# Tuning a nanobody against a bacterial lipoyl-binding domain

The target was a bacterial protein containing a lipoyl-binding domain, and the sequence used may cover only that domain. The site spanned beta strands and adjoining loops, mixing hydrophobic side chains with glutamates.

Target sequence: MAEEIVEAPMRGRVIRVHVQSGSRVNEGDKICDIEALKLEVPILATVSGTVKTIHVSAGQTVEGGDPLAVIGE

Starting nanobody: EVQLVESGGGLVQPGRSLTLSCAASGFADTILLDGWYRQAPGKQRELVAAIQGDRTGYADSVKGRFTISRDNAKNSIYLQMNSLRPEDTALYYCARYYLSGKGAKFVWGQGTQVTVSS

Predicted complex (target, then binder):
Amino acid sequence: MAEEIVEAPMRGRVIRVHVQSGSRVNEGDKICDIEALKLEVPILATVSGTVKTIHVSAGQTVEGGDPLAVIGE
Amino acid sequence: EVQLVESGGGLVQPGRSLTLSCAASGFADTILLDGWYRQAPGKQRELVAAIQGDRTGYADSVKGRFTISRDNAKNSIYLQMNSLRPEDTALYYCARYYLSGKGAKFVWGQGTQVTVSS
């Protein structure tokens, strides 16, 4: 079973999370929004599938490369 | 795929100015964020300026001294750096976070070195 990790592209603060474990997503669907330099940056699903894990919650600070979600079959 | 090439770095004295340029090529459906990062020796890469449509943002360490801009006709992103300080010494990367037909992608170039020294 192939799993895909959605990583933060940059350092930021999570503003909101749009999915939870068990959510079905399509490629391009919003996973969460982060704030970087006071700009809101949407973080999008890289593949279609089921969210297996969501690693973040609103208010949390992330670094570039941090895992945000795992998407599987 | 978007490719980015930075230029304009160099050795300058404190207090002087430089303009960095980033030539973008390749197709993007939607640009989600363009930015300039820097990485000083022994430090983590940090985002110092970002542009999203008409909106811009700056790290506190460069606010008031650096200005990011974009020229859509030339598919280019610029960083005007004024009042340069030794602590601005770093390898500067242009970066683009964008939507393509297969989802979102984040890319950056090879970087251009800026050294601020007496």

Nothing here was measured: every structure and outcome was computed. Residues are numbered sequentially along each chain, without an antibody numbering scheme. Each step mutated the best binder so far, called the reference.

## CDR2 and the contacts around target Pro9

Step 1 changed glycine 57 to isoleucine and alanine 59 to tryptophan in CDR2. Both original residues grazed target Leu37, and Gly57 also Leu39. The predicted hold was far looser than the starting design's, and no reliable pose emerged. There may have been too little room for the added bulk.

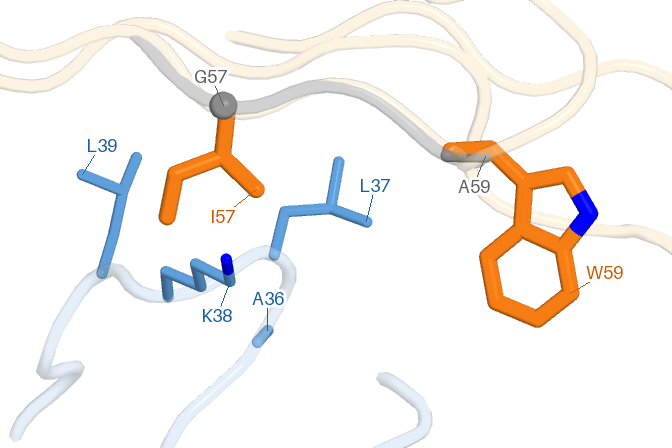
Glycine 57 to isoleucine and alanine 59 to tryptophan, overlaid on the earlier pose by target Leu37 and Leu39, with old side chains gray, new ones orange and target residues blue. Dashes in these pictures mark polar contacts in a single prediction; the discussion ignores those that don't recur across predictions.

Step 2 changed glutamine 52 to histidine in CDR2 and phenylalanine 106 to tyrosine in CDR3. Gln52 had hydrogen-bonded to the backbone of target Glu40, while Phe106 rested on target Pro9. With both in place, modelled binding was weaker. Tyr106 gained a hydrogen bond to the Pro9 backbone, but His52 lost the one to Glu40, perhaps because its ring could not match glutamine's reach.

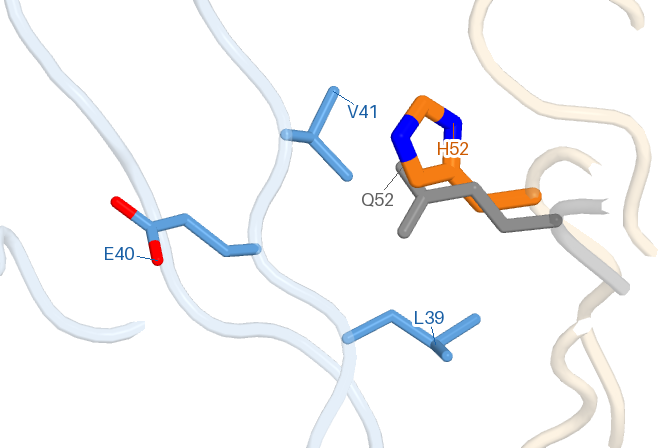
Glutamine 52 to histidine, beside target Leu39, Glu40 and Val41.

Step 3 changed tyrosine 97 to tryptophan and phenylalanine 106 to proline. Both original residues touched target Pro9, and Tyr97 also met target Val41 and Ile43 and hydrogen-bonded to the Pro42 backbone. The pair was expected to weaken binding greatly. Trp97 kept only Pro9, Pro106 had no stable contact, and binder Gly103 and Ala104 lost theirs. A larger ring or a constrained backbone may have displaced CDR3.

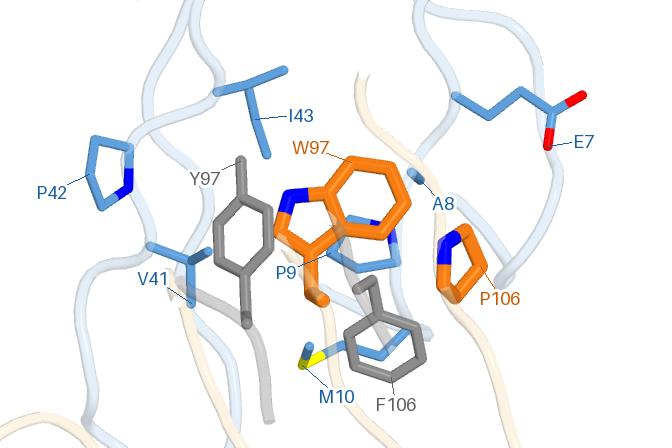
Tyrosine 97 to tryptophan and phenylalanine 106 to proline, near target Pro9, Val41 and Pro42.

Step 4 changed serine 100 to arginine, at a CDR3 position with no lasting target contact. The predicted hold tightened, and this became the reference. Arg100 made no stable contact either. Elsewhere, binder Leu32 gained target Pro42 and Phe106 gained target Met10, while Gly103 and Ala104 released target Glu27 and Leu44. The effect was probably indirect, through loop shape.

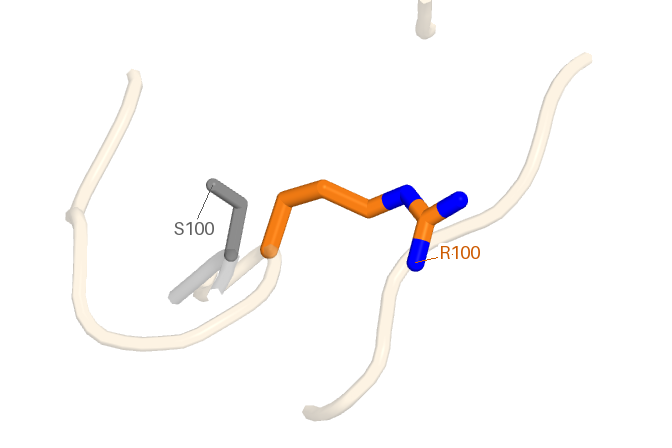
Serine 100 to arginine, with no target residue close enough to draw.

## The patch at target Met10, Leu39 and Val41

Step 5 changed leucine 33 to glutamine in CDR1 and arginine 55 to tyrosine in CDR2. Leu33 had nestled against target Met10, Leu39 and Val41, and Arg55 against Leu39. Computed binding was much weaker than for the reference. Both replacements only brushed those partners. A polar amide plausibly suited this greasy patch poorly, though Tyr55 may have contributed.

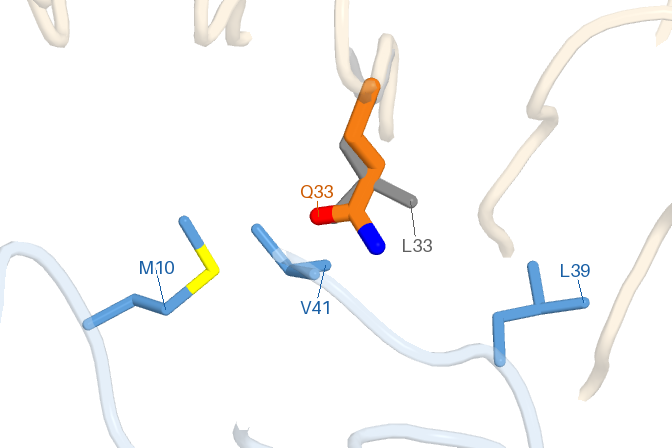
Leucine 33 to glutamine, facing target Met10, Leu39 and Val41.

Step 6 changed isoleucine 51 to phenylalanine in CDR2 and tyrosine 97 to phenylalanine. Ile51 had skimmed target Leu39, while Tyr97 touched target Pro9, Met10 and Val41 and bonded to the Pro42 backbone. These mutations were predicted to weaken binding sharply. Phe97 lost Met10 and, lacking a hydroxyl, the hydrogen bond. Phe51 gained nothing, and binder Leu32, Leu33 and Phe106 all lost packing, suggesting a wider shift.

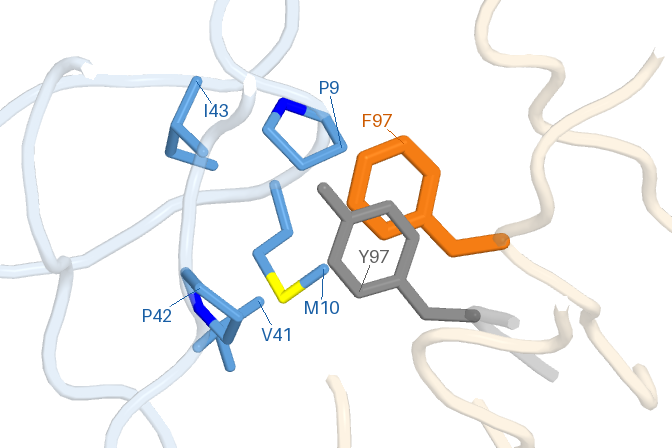
Tyrosine 97 to phenylalanine, among target Pro9, Met10, Val41 and Pro42.

Step 7 changed only phenylalanine 106 to tyrosine, where the ring lay against target Pro9 and Met10. This left the modelled hold looser. Tyr106 kept only Pro9 and binder Leu32 left target Pro42, although Gly103 regained its backbone bond to target Glu27. The hydroxyl may have been awkward to accommodate on this nonpolar surface.

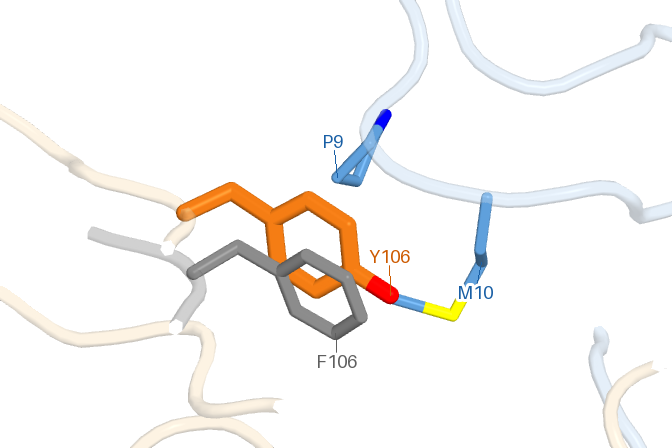
Phenylalanine 106 to tyrosine, beside target Pro9 and Met10.

Step 8 changed leucine 33 to phenylalanine, at the position touching target Met10, Leu39 and Val41. With the ring in place, predicted binding was weaker. Phe33 kept Met10 and Val41 but lost Leu39, suggesting that shape mattered here as well as hydrophobicity.

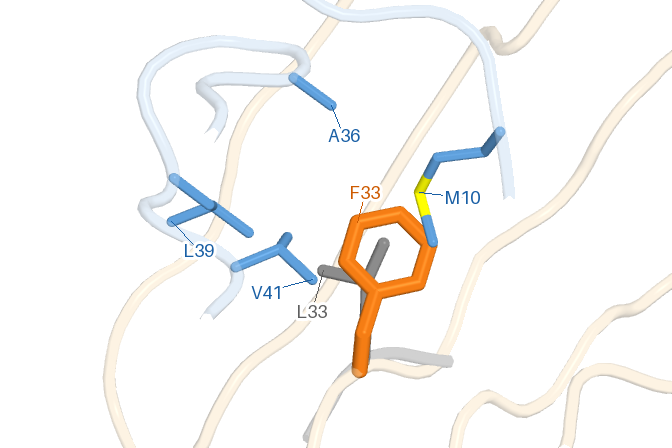
Leucine 33 to phenylalanine, near target Met10, Leu39 and Val41.

Step 9 changed tyrosine 58 to tryptophan in CDR2 and phenylalanine 106 to tyrosine. Tyr58 had grazed target Leu37, and Phe106 covered target Pro9 and Met10. The pair was expected to weaken binding. Trp58 stayed peripheral, while Tyr106 kept both partners and bonded to the Pro9 backbone. However, Leu32 lost target Pro42 and Tyr97 lost target Met10, which may have outweighed the new bond.

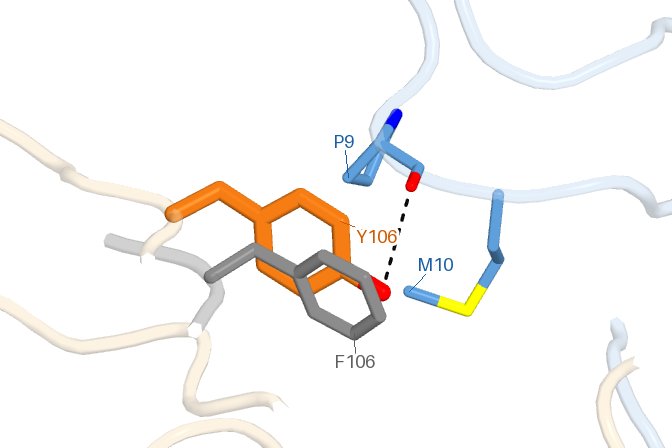
Phenylalanine 106 to tyrosine, with target Pro9 and Met10.

Step 10 changed glutamine 52 to serine and phenylalanine 106 to valine, replacing the partners of the target's Glu40 backbone and of its Pro9 and Met10. The computed hold loosened. Ser52 lost the hydrogen bond, Val106 reached only Pro9, and binder Leu32 and Leu33 lost packing. Either replacement may have been too short.

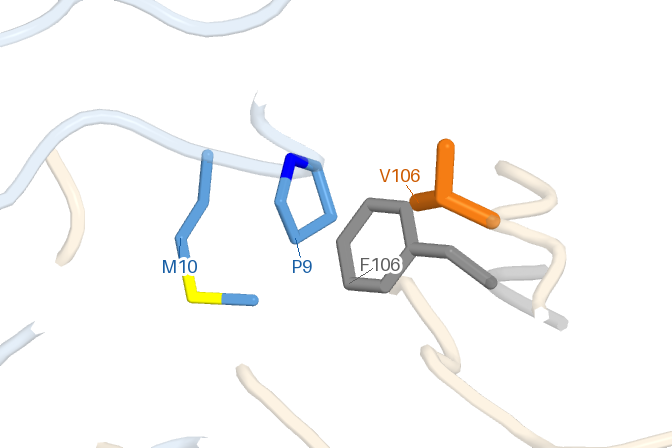
Phenylalanine 106 to valine, beside target Pro9 and Met10.

## The central strand and the edge at target Glu27 and Leu44

Step 11 changed leucine 33 to valine and leucine 99 to aspartate. Leu33 had spanned target Met10, Leu39 and Val41, while Leu99 in CDR3 brushed target Leu44. Predicted binding was weaker than for the reference. Asp99 and binder Leu32 settled against Leu44, but Val33 kept only Val41, and packing on target Pro42 and Glu27 was lost. Valine probably lacked leucine's reach.

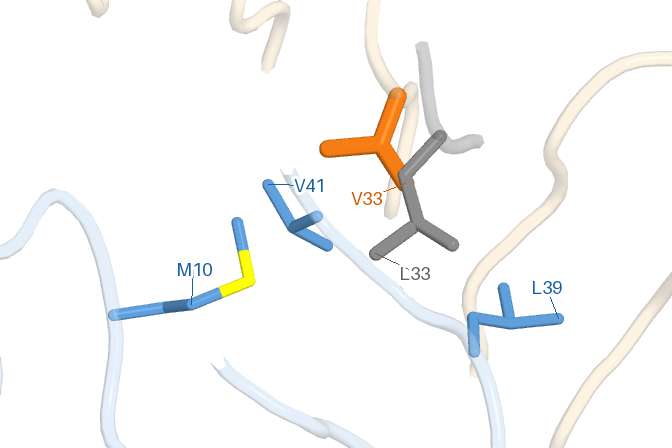
Leucine 33 to valine, facing target Met10, Leu39 and Val41.

Step 12 paired leucine 33 to valine, on that same patch, with glycine 57 to lysine, where glycine lightly touched target Leu37 and Leu39. Together they were expected to make binding far weaker. The binder could not be placed with confidence. As in step 1, crowding at position 57 was a plausible but unproven cause.

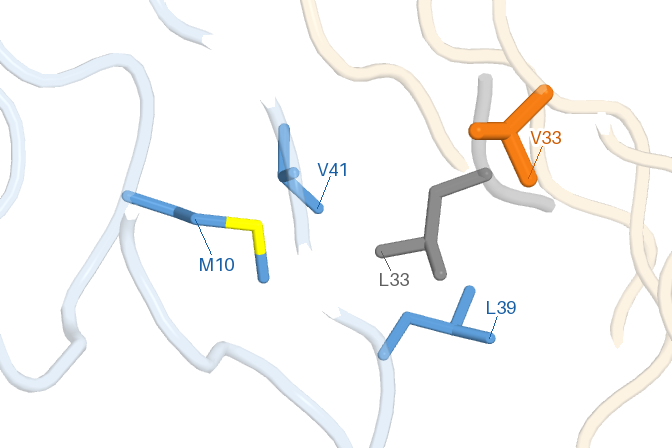
Leucine 33 to valine, with target Met10, Leu39 and Val41.

Step 13 changed glutamine 52 to tyrosine and lysine 102 to asparagine. Gln52 had bonded to the target's Glu40 backbone, and Lys102 in CDR3 leaned on target Glu27. The modelled hold became much looser. Tyr52 traded its bond for packing on target Leu39 and Pro42, and Asn102 hardly reached Glu27. Other contacts came and went, including new hydrogen bonds to the target backbone, suggesting a shifted and poorer fit.

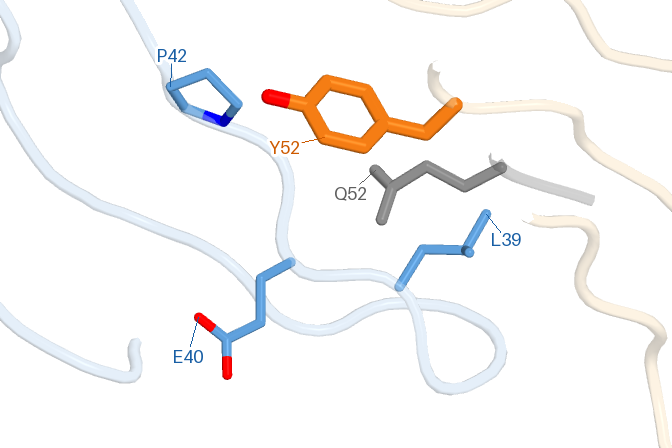
Glutamine 52 to tyrosine, near target Leu39, Glu40 and Pro42.

Step 14 changed glycine 103 to methionine and phenylalanine 106 to leucine. Gly103 had no stable partner, while Phe106 touched target Pro9 and Met10. With both in place, predicted binding was stronger, and they joined Arg100 in the reference. Met103 only grazed target Glu27 and Leu106 kept just Pro9, so the contacts did not explain the gain.

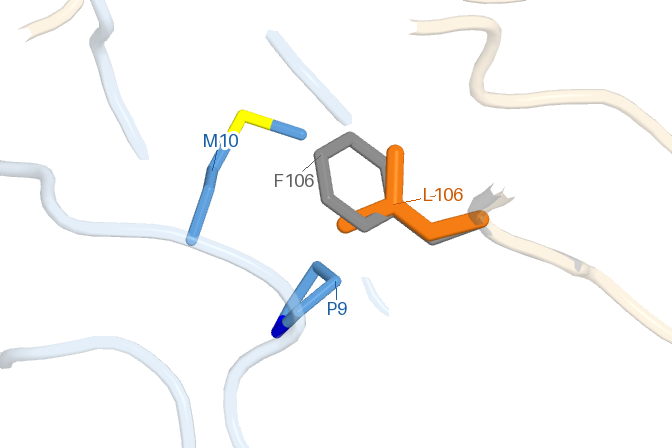
Phenylalanine 106 to leucine, beside target Pro9 and Met10.

## Around target Leu39 and Val41

Step 15 changed isoleucine 51 to phenylalanine and arginine 55 to glutamine. Ile51 had skimmed target Leu39, while Arg55 lay against it and now also bonded to the backbone of target Lys38. The pair was expected to weaken binding greatly. Both new residues merely brushed Leu39, the bond vanished, and binder Leu32 and Leu33 lost packing. The larger ring may have disturbed neighbouring CDR1.

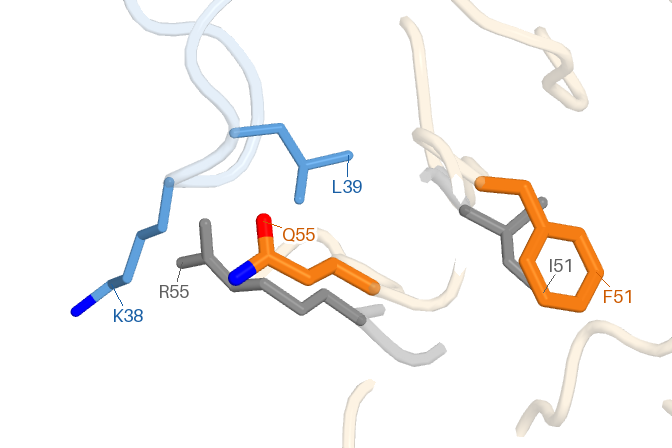
Arginine 55 to glutamine and isoleucine 51 to phenylalanine, near target Lys38 and Leu39.

Step 16 combined isoleucine 51 to phenylalanine, at the fringe of target Leu39, with lysine 102 to arginine, where lysine rested on target Glu27. The computed hold was far looser. Arg102 touched target Glu27 and Gly28, bonded to the Glu27 backbone and formed a salt bridge with target Asp29. Yet Phe51 gained nothing, and Leu33 again lost target Leu39 and Val41. That made Phe51 the likelier cause, though it was never tested alone.

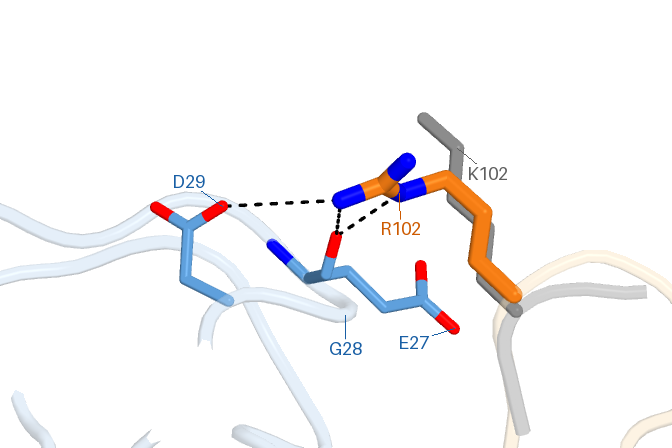
Lysine 102 to arginine, beside target Glu27, Gly28 and Asp29.

Step 17 changed arginine 55 to glutamine and tyrosine 97 to leucine. Arg55 had engaged target Leu39 and the Lys38 backbone, and Tyr97 target Pro9, Met10, Val41 and the Pro42 backbone. Predicted binding was stronger, and both mutations entered the reference. Both hydrogen bonds disappeared, as did some packing by binder Leu33 and Leu106, but Leu97 kept Pro9 and Val41. Binder Leu99 and Lys102 closed onto target Leu44, with Lys102 also reaching target Gly28. A smaller residue at 97 may have let CDR3 settle closer, though neither mutation was isolated.

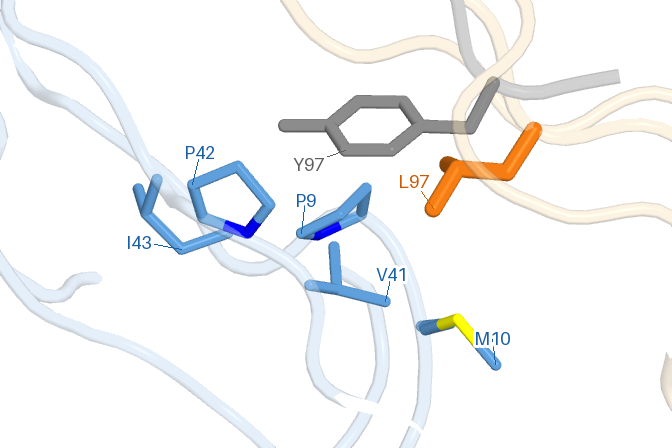
Tyrosine 97 to leucine, among target Pro9, Met10, Val41 and Pro42.

Step 18 changed leucine 97 to glutamate, where leucine sat against target Pro9 and Val41. This was expected to make binding far weaker, and no dependable pose was found. Burying a charge against nonpolar side chains was the likely cost.

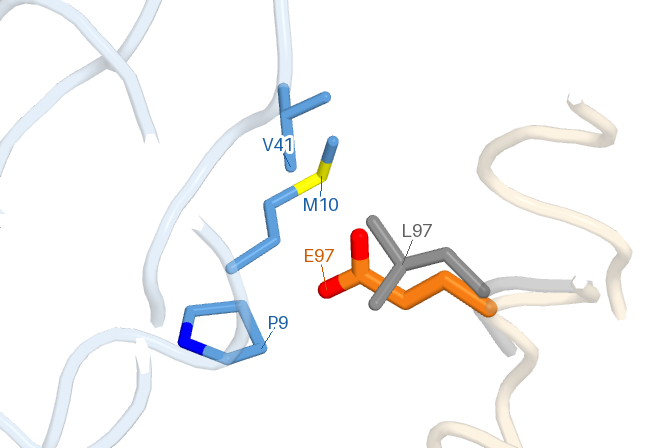
Leucine 97 to glutamate, overlaid on the earlier pose by target Pro9, Met10 and Val41.

## The interface as a whole

The best design came from step 17 and was predicted to bind far better than the start, with a confidently modelled interface. It carried Gln55, Leu97, Arg100, Met103 and Leu106.

Final nanobody: EVQLVESGGGLVQPGRSLTLSCAASGFADTILLDGWYRQAPGKQRELVAAIQGDQTGYADSVKGRFTISRDNAKNSIYLQMNSLRPEDTALYYCARLYLRGKMAKLVWGQGTQVTVSS

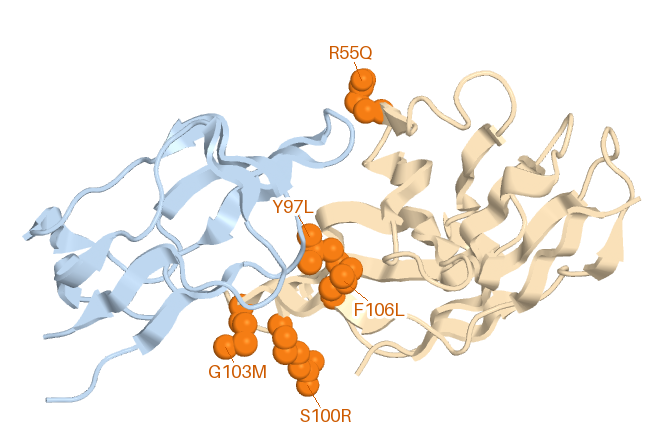
The final complex, with the target pale blue, the binder pale orange and side chains that differ from the start as orange spheres.

The predictions favored a binder face built largely from leucines: Leu32 on target Pro42, Leu33 on target Leu39, framework Leu47 on target Leu37, Leu97 on target Pro9 and Val41, and Leu99 on target Leu44. Gln52 supplied an amide that reached the target's Glu40 backbone, the long Lys102 lay across target Glu27, Gly28 and Leu44, and small Ala104 met target Pro9. Arginine was favored at 100 without direct contact, while Met103 with Leu106, and Gln55 with Leu97, were favored as pairs.

The predictions disfavored glutamate at binder position 97, phenylalanine at 33 and tyrosine at 106. On the less certain evidence of paired mutations, they also argued against enlarging Gly57 or Ile51, replacing Gln52, or making Leu33 shorter or polar. Overall, they preferred well-fitted, medium-sized hydrophobic side chains to extra hydrogen bonds or salt bridges gained at the expense of packing.